# Minibinder mutants against flagellar protein FliT

Target, flagellar protein FliT: MERHQHLLSEYQQILTLSEQMLMLATVENWNALVDLEMTYLKAVENTANITISSCTSPVLQELLRQKLRSILENEIEIKRLLQRRLDKLSELVGQSTRQQAVNRTYGQFPDQALLLGETQ

Starting minibinder: MSKQQQYLVLYIEFEDAWEDFVILTSIREAIGAGNKEVNKNWLEARRTYYRKLRKLMKFLKENS

Predicted starting complex, target first:
Amino acid sequence: MERHQHLLSEYQQILTLSEQMLMLATVENWNALVDLEMTYLKAVENTANITISSCTSPVLQELLRQKLRSILENEIEIKRLLQRRLDKLSELVGQSTRQQAVNRTYGQFPDQALLLGETQ
Amino acid sequence: MSKQQQYLVLYIEFEDAWEDFVILTSIREAIGAGNKEVNKNWLEARRTYYRKLRKLMKFLKENS
Repeated sequence: MERHQHLLSEYQQILTLSEQMLMLATVENWNALVDLEMTYLKAVENTANITISSCTSPVLQELLRQKLRSILENEIEIKRLLQRRLDKLSELVGQSTRQQAVNRTYGQFPDQALLLGETQ
Repeated sequence: MSKQQQYLVLYIEFEDAWEDFVILTSIREAIGAGNKEVNKNWLEARRTYYRKLRKLMKFLKENS
């Protein structure tokens, strides 16, 4: 009994944190997301050694699986939002890095730099 | 790569590894640990999950 309530509480904590992280990612509050991250990772780590099938109650097993499905649905959406942010940041960094490389190369090899400018 | 970009890469890699581990745990529970291929894939997913988790936690601690 106590073991089952502990496991439900742990999965509920992960679910609640994942909902908070999804909201922060949705409103693009990246600093607050980072601040919450270690708490979330510790909660996830605490459940890694616990197998749902080790619970003898089929009702408890289904409840835990429902919580896990909800957590994964939140994670899928968080991942989409983070990938979108990563793509945008990579675009900006790539543009800036390419500009600097072209300018530096142009200065060293003026005749060759025309080829770089043309190939757009 | 900026610190924000590094964080996003590490978090996405952790999420992917954790999803794989959860899925393979469910498969292992349904099929049974006696299936050698399922158990081998599950062990690999678990190892990858812990590696990505530790890497992300280390990054967060070093940059807090």

All structures and effects on binding below are a computational model's best guesses, and none was measured.

## K61E

The K61E mutant was predicted to be a far weaker hit than the parent sequence, here the starting design. On the binder's second helix, K61 had only grazed target M38, whereas glutamate rested against it. The contacts did not explain the loss, and K61 stayed.

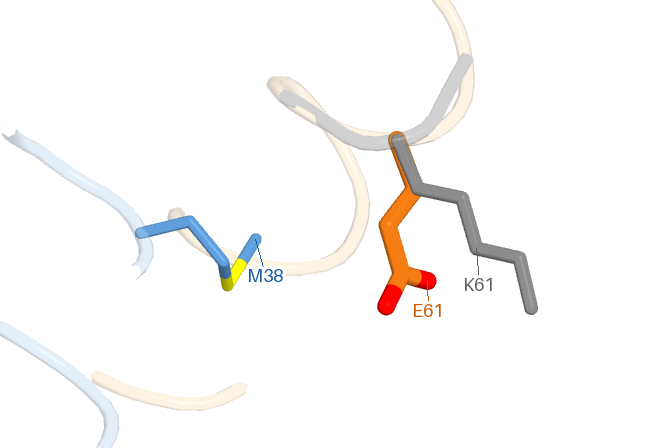
K61E beside target M38, with the old side chain gray, the new one orange and target residues blue. In every panel, a dashed line is a polar contact in that particular model; the text goes by what most predictions agree on, which may be fewer bonds.

## F21Y and M57Y

Introducing F21Y and M57Y left predicted affinity about level. Position 21, on the binder's first helix, skimmed target A48 with either ring. Y57 kept methionine's packing against target M38 and L41 and added hydrogen bonds to E45 and the K42 backbone, perhaps only repaying the cost of shedding water. Neither mutation was kept.

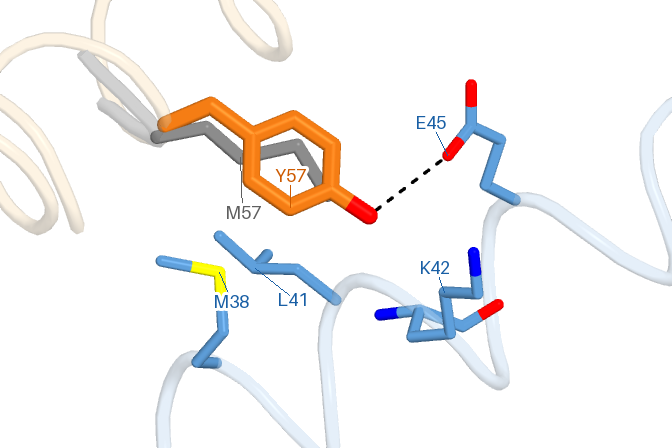
M57Y with target M38, L41, K42 and E45.

## E19Y and R54H

With E19Y and R54H applied, modelled binding went up. Binder position 19 traded a salt bridge with target K79 for packing against L72 and I76, while position 54 swapped its salt bridge with target E45 for a hydrogen bond. Covering nonpolar surface may have been worth more than two ion pairs, though neither mutation was tested alone. Both entered the parent sequence.

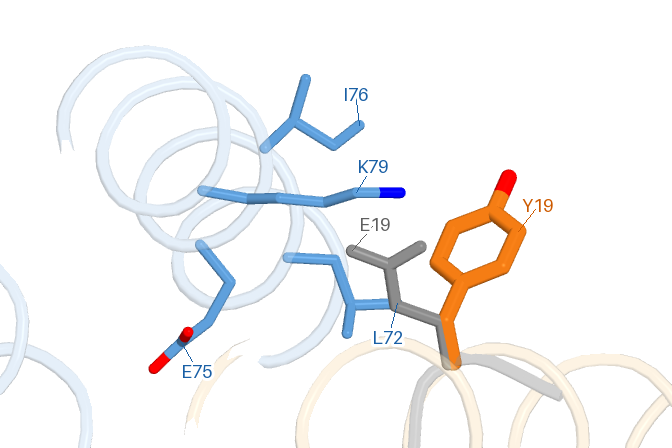
E19Y with target L72, E75, I76 and K79.

## L56V and L60F

The L56V/L60F variant was expected to bind far less avidly than the parent sequence. V56 still touched target L41, and F60 reached V34 as well as E37 and M38. However, binder Y11 lost target I78 and binder M57 lost target E45, suggesting that the resized side chains disturbed the wider fit. Both leucines stayed.

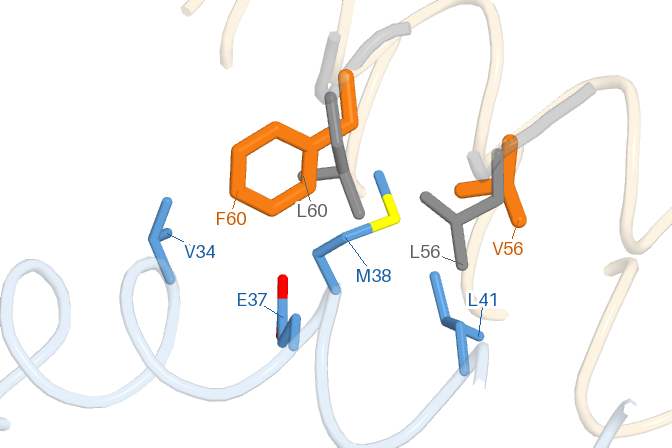
L56V and L60F with target V34, E37, M38 and L41.

## L60Q

Engineered into the parent sequence, L60Q greatly loosened predicted binding. Leucine had lain against target E37 and M38; glutamine hydrogen-bonded to E37 but let go of M38, as did binder K61. A polar amide was probably a poor substitute for nonpolar contact with methionine, and the mutation was dropped.

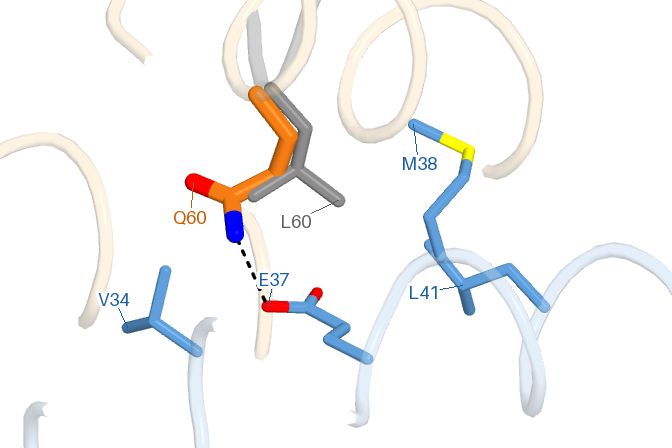
L60Q with target V34, E37, M38 and L41.

## Q4S and L8F

The Q4S/L8F variant was a worse predicted binder than the parent sequence. F8 retained leucine's contacts with target L82, R85 and L86 and added W30 and L89. The short S4, though, lost glutamine's hydrogen bond to target R85 and its contact with L89. Either that loss or the ring's bulk could have been responsible, and neither mutation was kept.

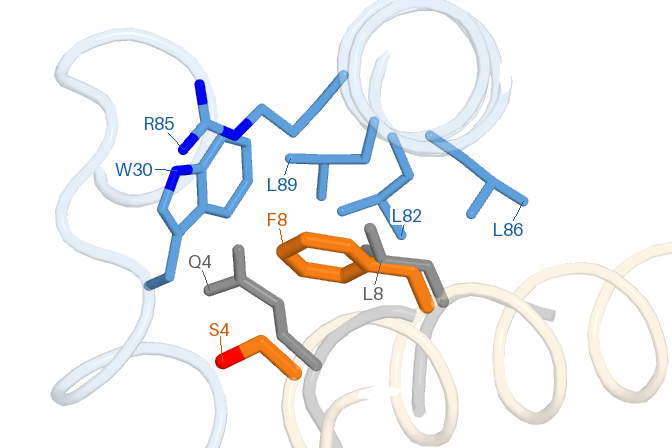
Q4S and L8F with target W30, L82, R85, L86 and L89.

## Y7W and L60H

The binder with Y7W and L60H was computed to be a hit comparable to the parent sequence. W7 preserved tyrosine's packing against target V34 and hydrogen bond to E37, and also reached L33. H60 bonded to the target's V34 backbone and, unlike glutamine, held on to M38, which may be why it was tolerated. The parent sequence stood.

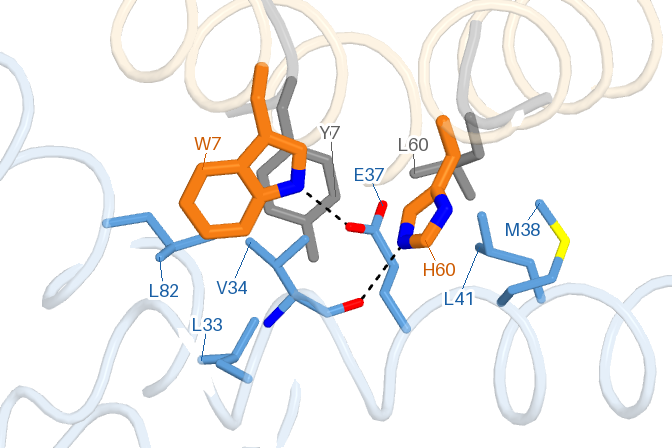
Y7W and L60H with target L33, V34, E37 and M38.

## Y49F and L53I

Introducing Y49F and L53I raised predicted affinity. F49 covered target V44 and A48 as tyrosine had, without the hydroxyl. I53 kept leucine's contacts with target L41 and E45 and added V44, which binder F14 now touched too. Together they plausibly made a snugger nonpolar cluster around that valine. Both were carried forward.

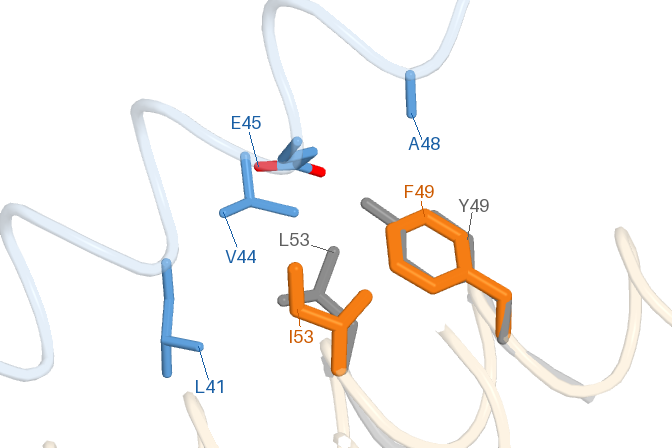
Y49F and L53I with target L41, V44, E45 and A48.

## I12F and D16T

When I12F and D16T were applied, modelled binding went down. F12 kept isoleucine's contacts with target K79 and Q83 but lost L82, and neutral T16 gave up aspartate's salt bridge to K79. Binder Q5, L8 and V9 also shed contacts, so the larger ring may have nudged that end of the helix away. The pair was discarded.

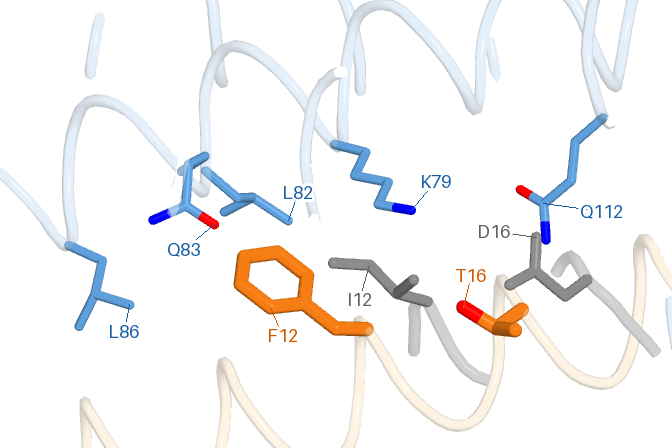
I12F and D16T with target K79, L82, Q83 and L86.

## E15R and E29S

The E15R/E29S variant was expected to bind less avidly than the parent sequence. R15 removed a negative charge beside target E75 and bonded to its backbone. S29 hydrogen-bonded to target S53 but forfeited glutamate's salt bridge with R65 and its contacts with T51 and I52. Those losses may have outweighed any relief at position 15. Neither mutation was retained.

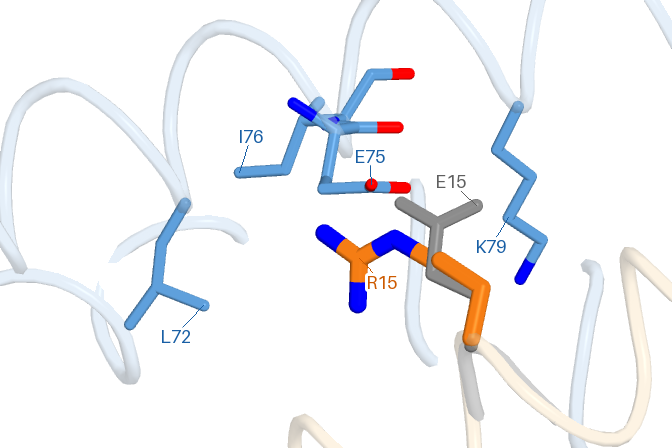
E15R with target L72, E75, I76 and K79, the old binder overlaid on the new pose.

## E15H

On its own, E15H tightened predicted binding. Glutamate had sat close to the like-charged target E75. Histidine hydrogen-bonded to both the side chain and backbone of E75 while resting against I76 and K79. Replacing repulsion with a hydrogen-bond donor likely explained the gain, and H15 joined the parent sequence.

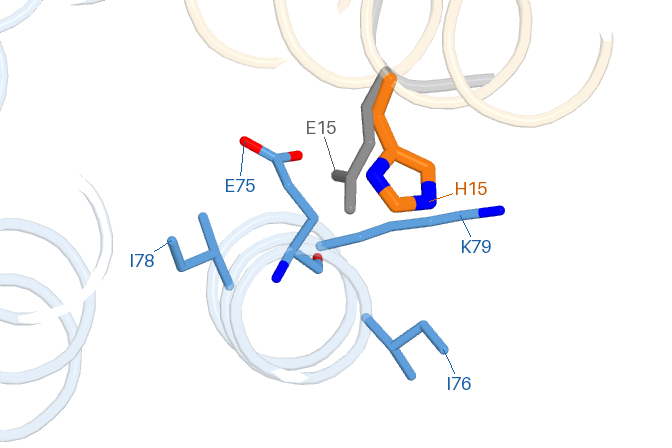
E15H with target E75, I76, I78 and K79.

## H15E and I53D

The H15E/I53D variant was a far worse predicted binder than the parent sequence. E15 brought back the acid beside target E75, while D53 put another beside target E45 and abandoned isoleucine's packing against L41 and V44. Repulsion and lost nonpolar contact probably compounded each other. Both were rejected.

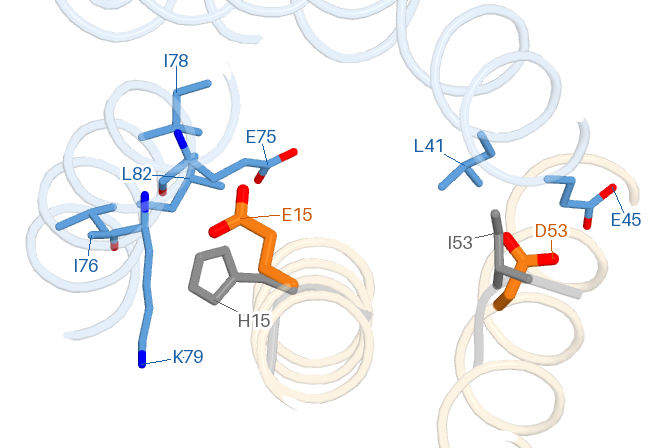
H15E and I53D with target L41, E45, E75 and K79.

## H15K and V22Y

The mutant carrying H15K and V22Y was modelled as a far weaker hit than the parent sequence. K15 replaced histidine's hydrogen bonds to target E75 with a salt bridge and lost I76. Y22 met the same target L68 and L72 as valine had, possibly with too much bulk. The contacts did not clearly account for so large a drop, and neither mutation was kept.

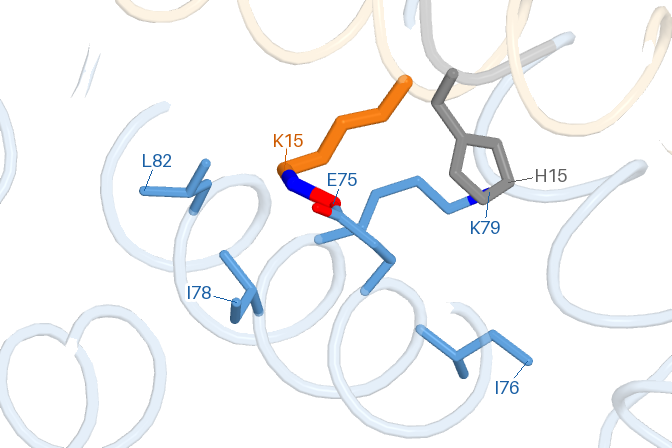
H15K with target E75, I76, I78 and K79.

## F21Y and Y50F

Introducing F21Y and Y50F roughly maintained predicted affinity. Where F21 had only brushed target A48, Y21 bonded to its backbone. F50 exchanged tyrosine's hydrogen bond to target N49 for packing against A48 and N49. The two hydroxyl changes either mattered little or cancelled out, and the parent sequence was unchanged.

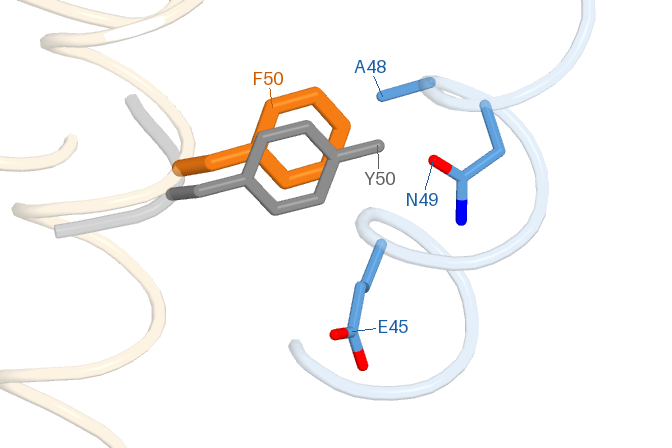
Y50F with target E45, A48 and N49.

## Y11E

With Y11E applied, computed binding fell. Tyrosine had spanned target M21, E37, E75, I78 and L82, hydrogen-bonding to E75. Glutamate packed only against L82 and brought a like charge near E37, so it apparently suited neither the shape nor the charge of this site. Y11 stayed.

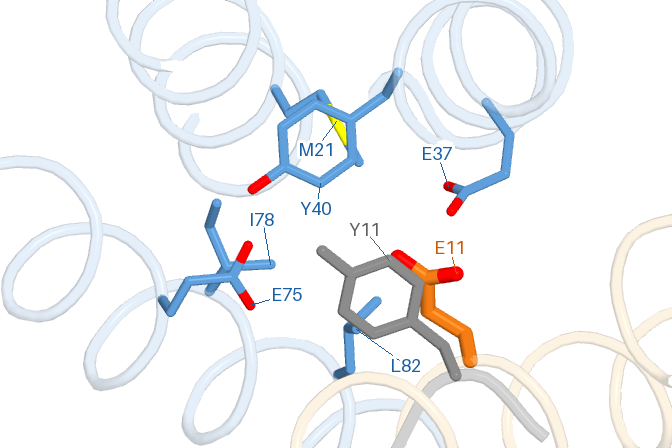
Y11E with target M21, E37, E75, I78 and L82.

## W18Y and I53V

The W18Y/I53V variant was expected to bind about as well as the parent sequence. Y18 kept tryptophan's contacts with target V44 and E75 but lost I71, and V53 left target V44 and only skimmed L41 and E45. New packing by binder Y7, F14 and F21 may have compensated. Neither mutation was adopted.

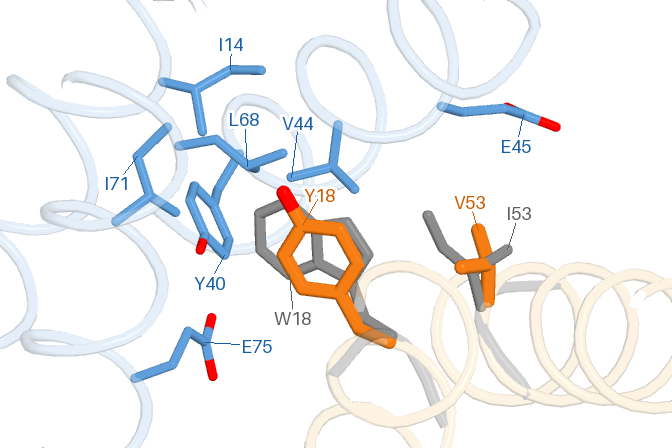
W18Y and I53V with target V44, E45, I71 and E75, the old binder overlaid on the new pose.

## L8G and L60K

Engineered into the parent sequence, L8G and L60K loosened predicted binding. Glycine gave up nearly all of leucine's packing against target L82, R85 and L86, and it also tends to destabilize helices. K60 kept target E37 and M38 and bonded to the V34 backbone. That made G8 the likelier cause, although it was not isolated. Both were dropped.

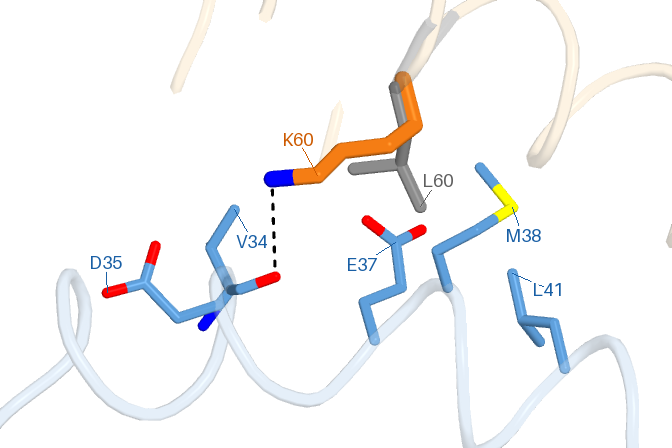
L60K with target V34, E37, M38 and L41.

## F49Y and I53R

The F49Y/I53R variant was a worse predicted binder than the parent sequence. Both new side chains engaged target E45, Y49 through a hydrogen bond and R53 through a salt bridge. In exchange, position 49 lost target A48 and position 53 lost L41 and V44. The polar contacts apparently could not replace that packing, so F49 and I53 remained.

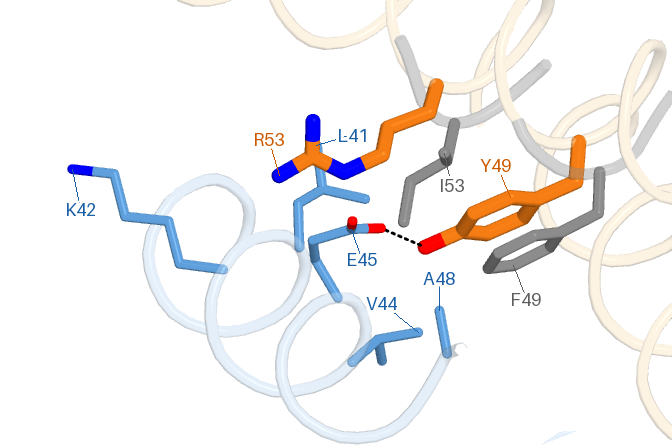
F49Y and I53R with target L41, V44, E45 and A48.

## The best design and what FliT wants from a binder

The best design carried E15H, E19Y, Y49F, L53I and R54H and was predicted to bind far better than the start: MSKQQQYLVLYIEFHDAWYDFVILTSIREAIGAGNKEVNKNWLEARRTFYRKIHKLMKFLKENS

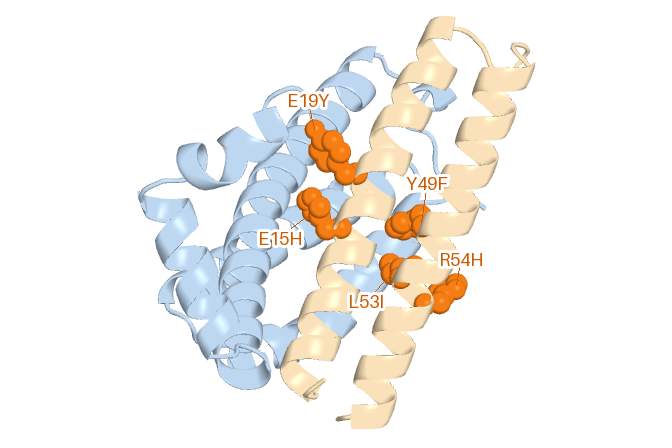
The final complex, with the target pale blue, the binder pale orange and side chains that differ from the start as orange spheres.

On the binder's first helix, the predictions favored tyrosine at 11, reaching target M21, I78 and L82, and histidine at 15, hydrogen-bonding to target E75. Single mutations supported both. Paired mutations suggested, less firmly, aliphatic side chains at 8, 12 and 22 and an aromatic at 19 over target L72 and I76. They also pointed to keeping binder Q4, D16 and E29 as polar partners for target R85, K79 and R65, respectively.

On the second helix, the predictions favored nonpolar F49 and I53 around target V44, leucine at 60 against target M38, and lysine over glutamate at 61. Binder positions 7, 18, 21, 50 and 57 accepted aromatic substitutions in the pairs tried.

The models disfavored acids facing target E37, E45 or E75, and glutamine at binder position 60. Mutants with larger rings at 8, 12 or 22, or phenylalanine at 60, also fared poorly, though each carried a second mutation. Overall, a new hydrogen bond or salt bridge seldom helped predicted binding when it came at the cost of nonpolar packing.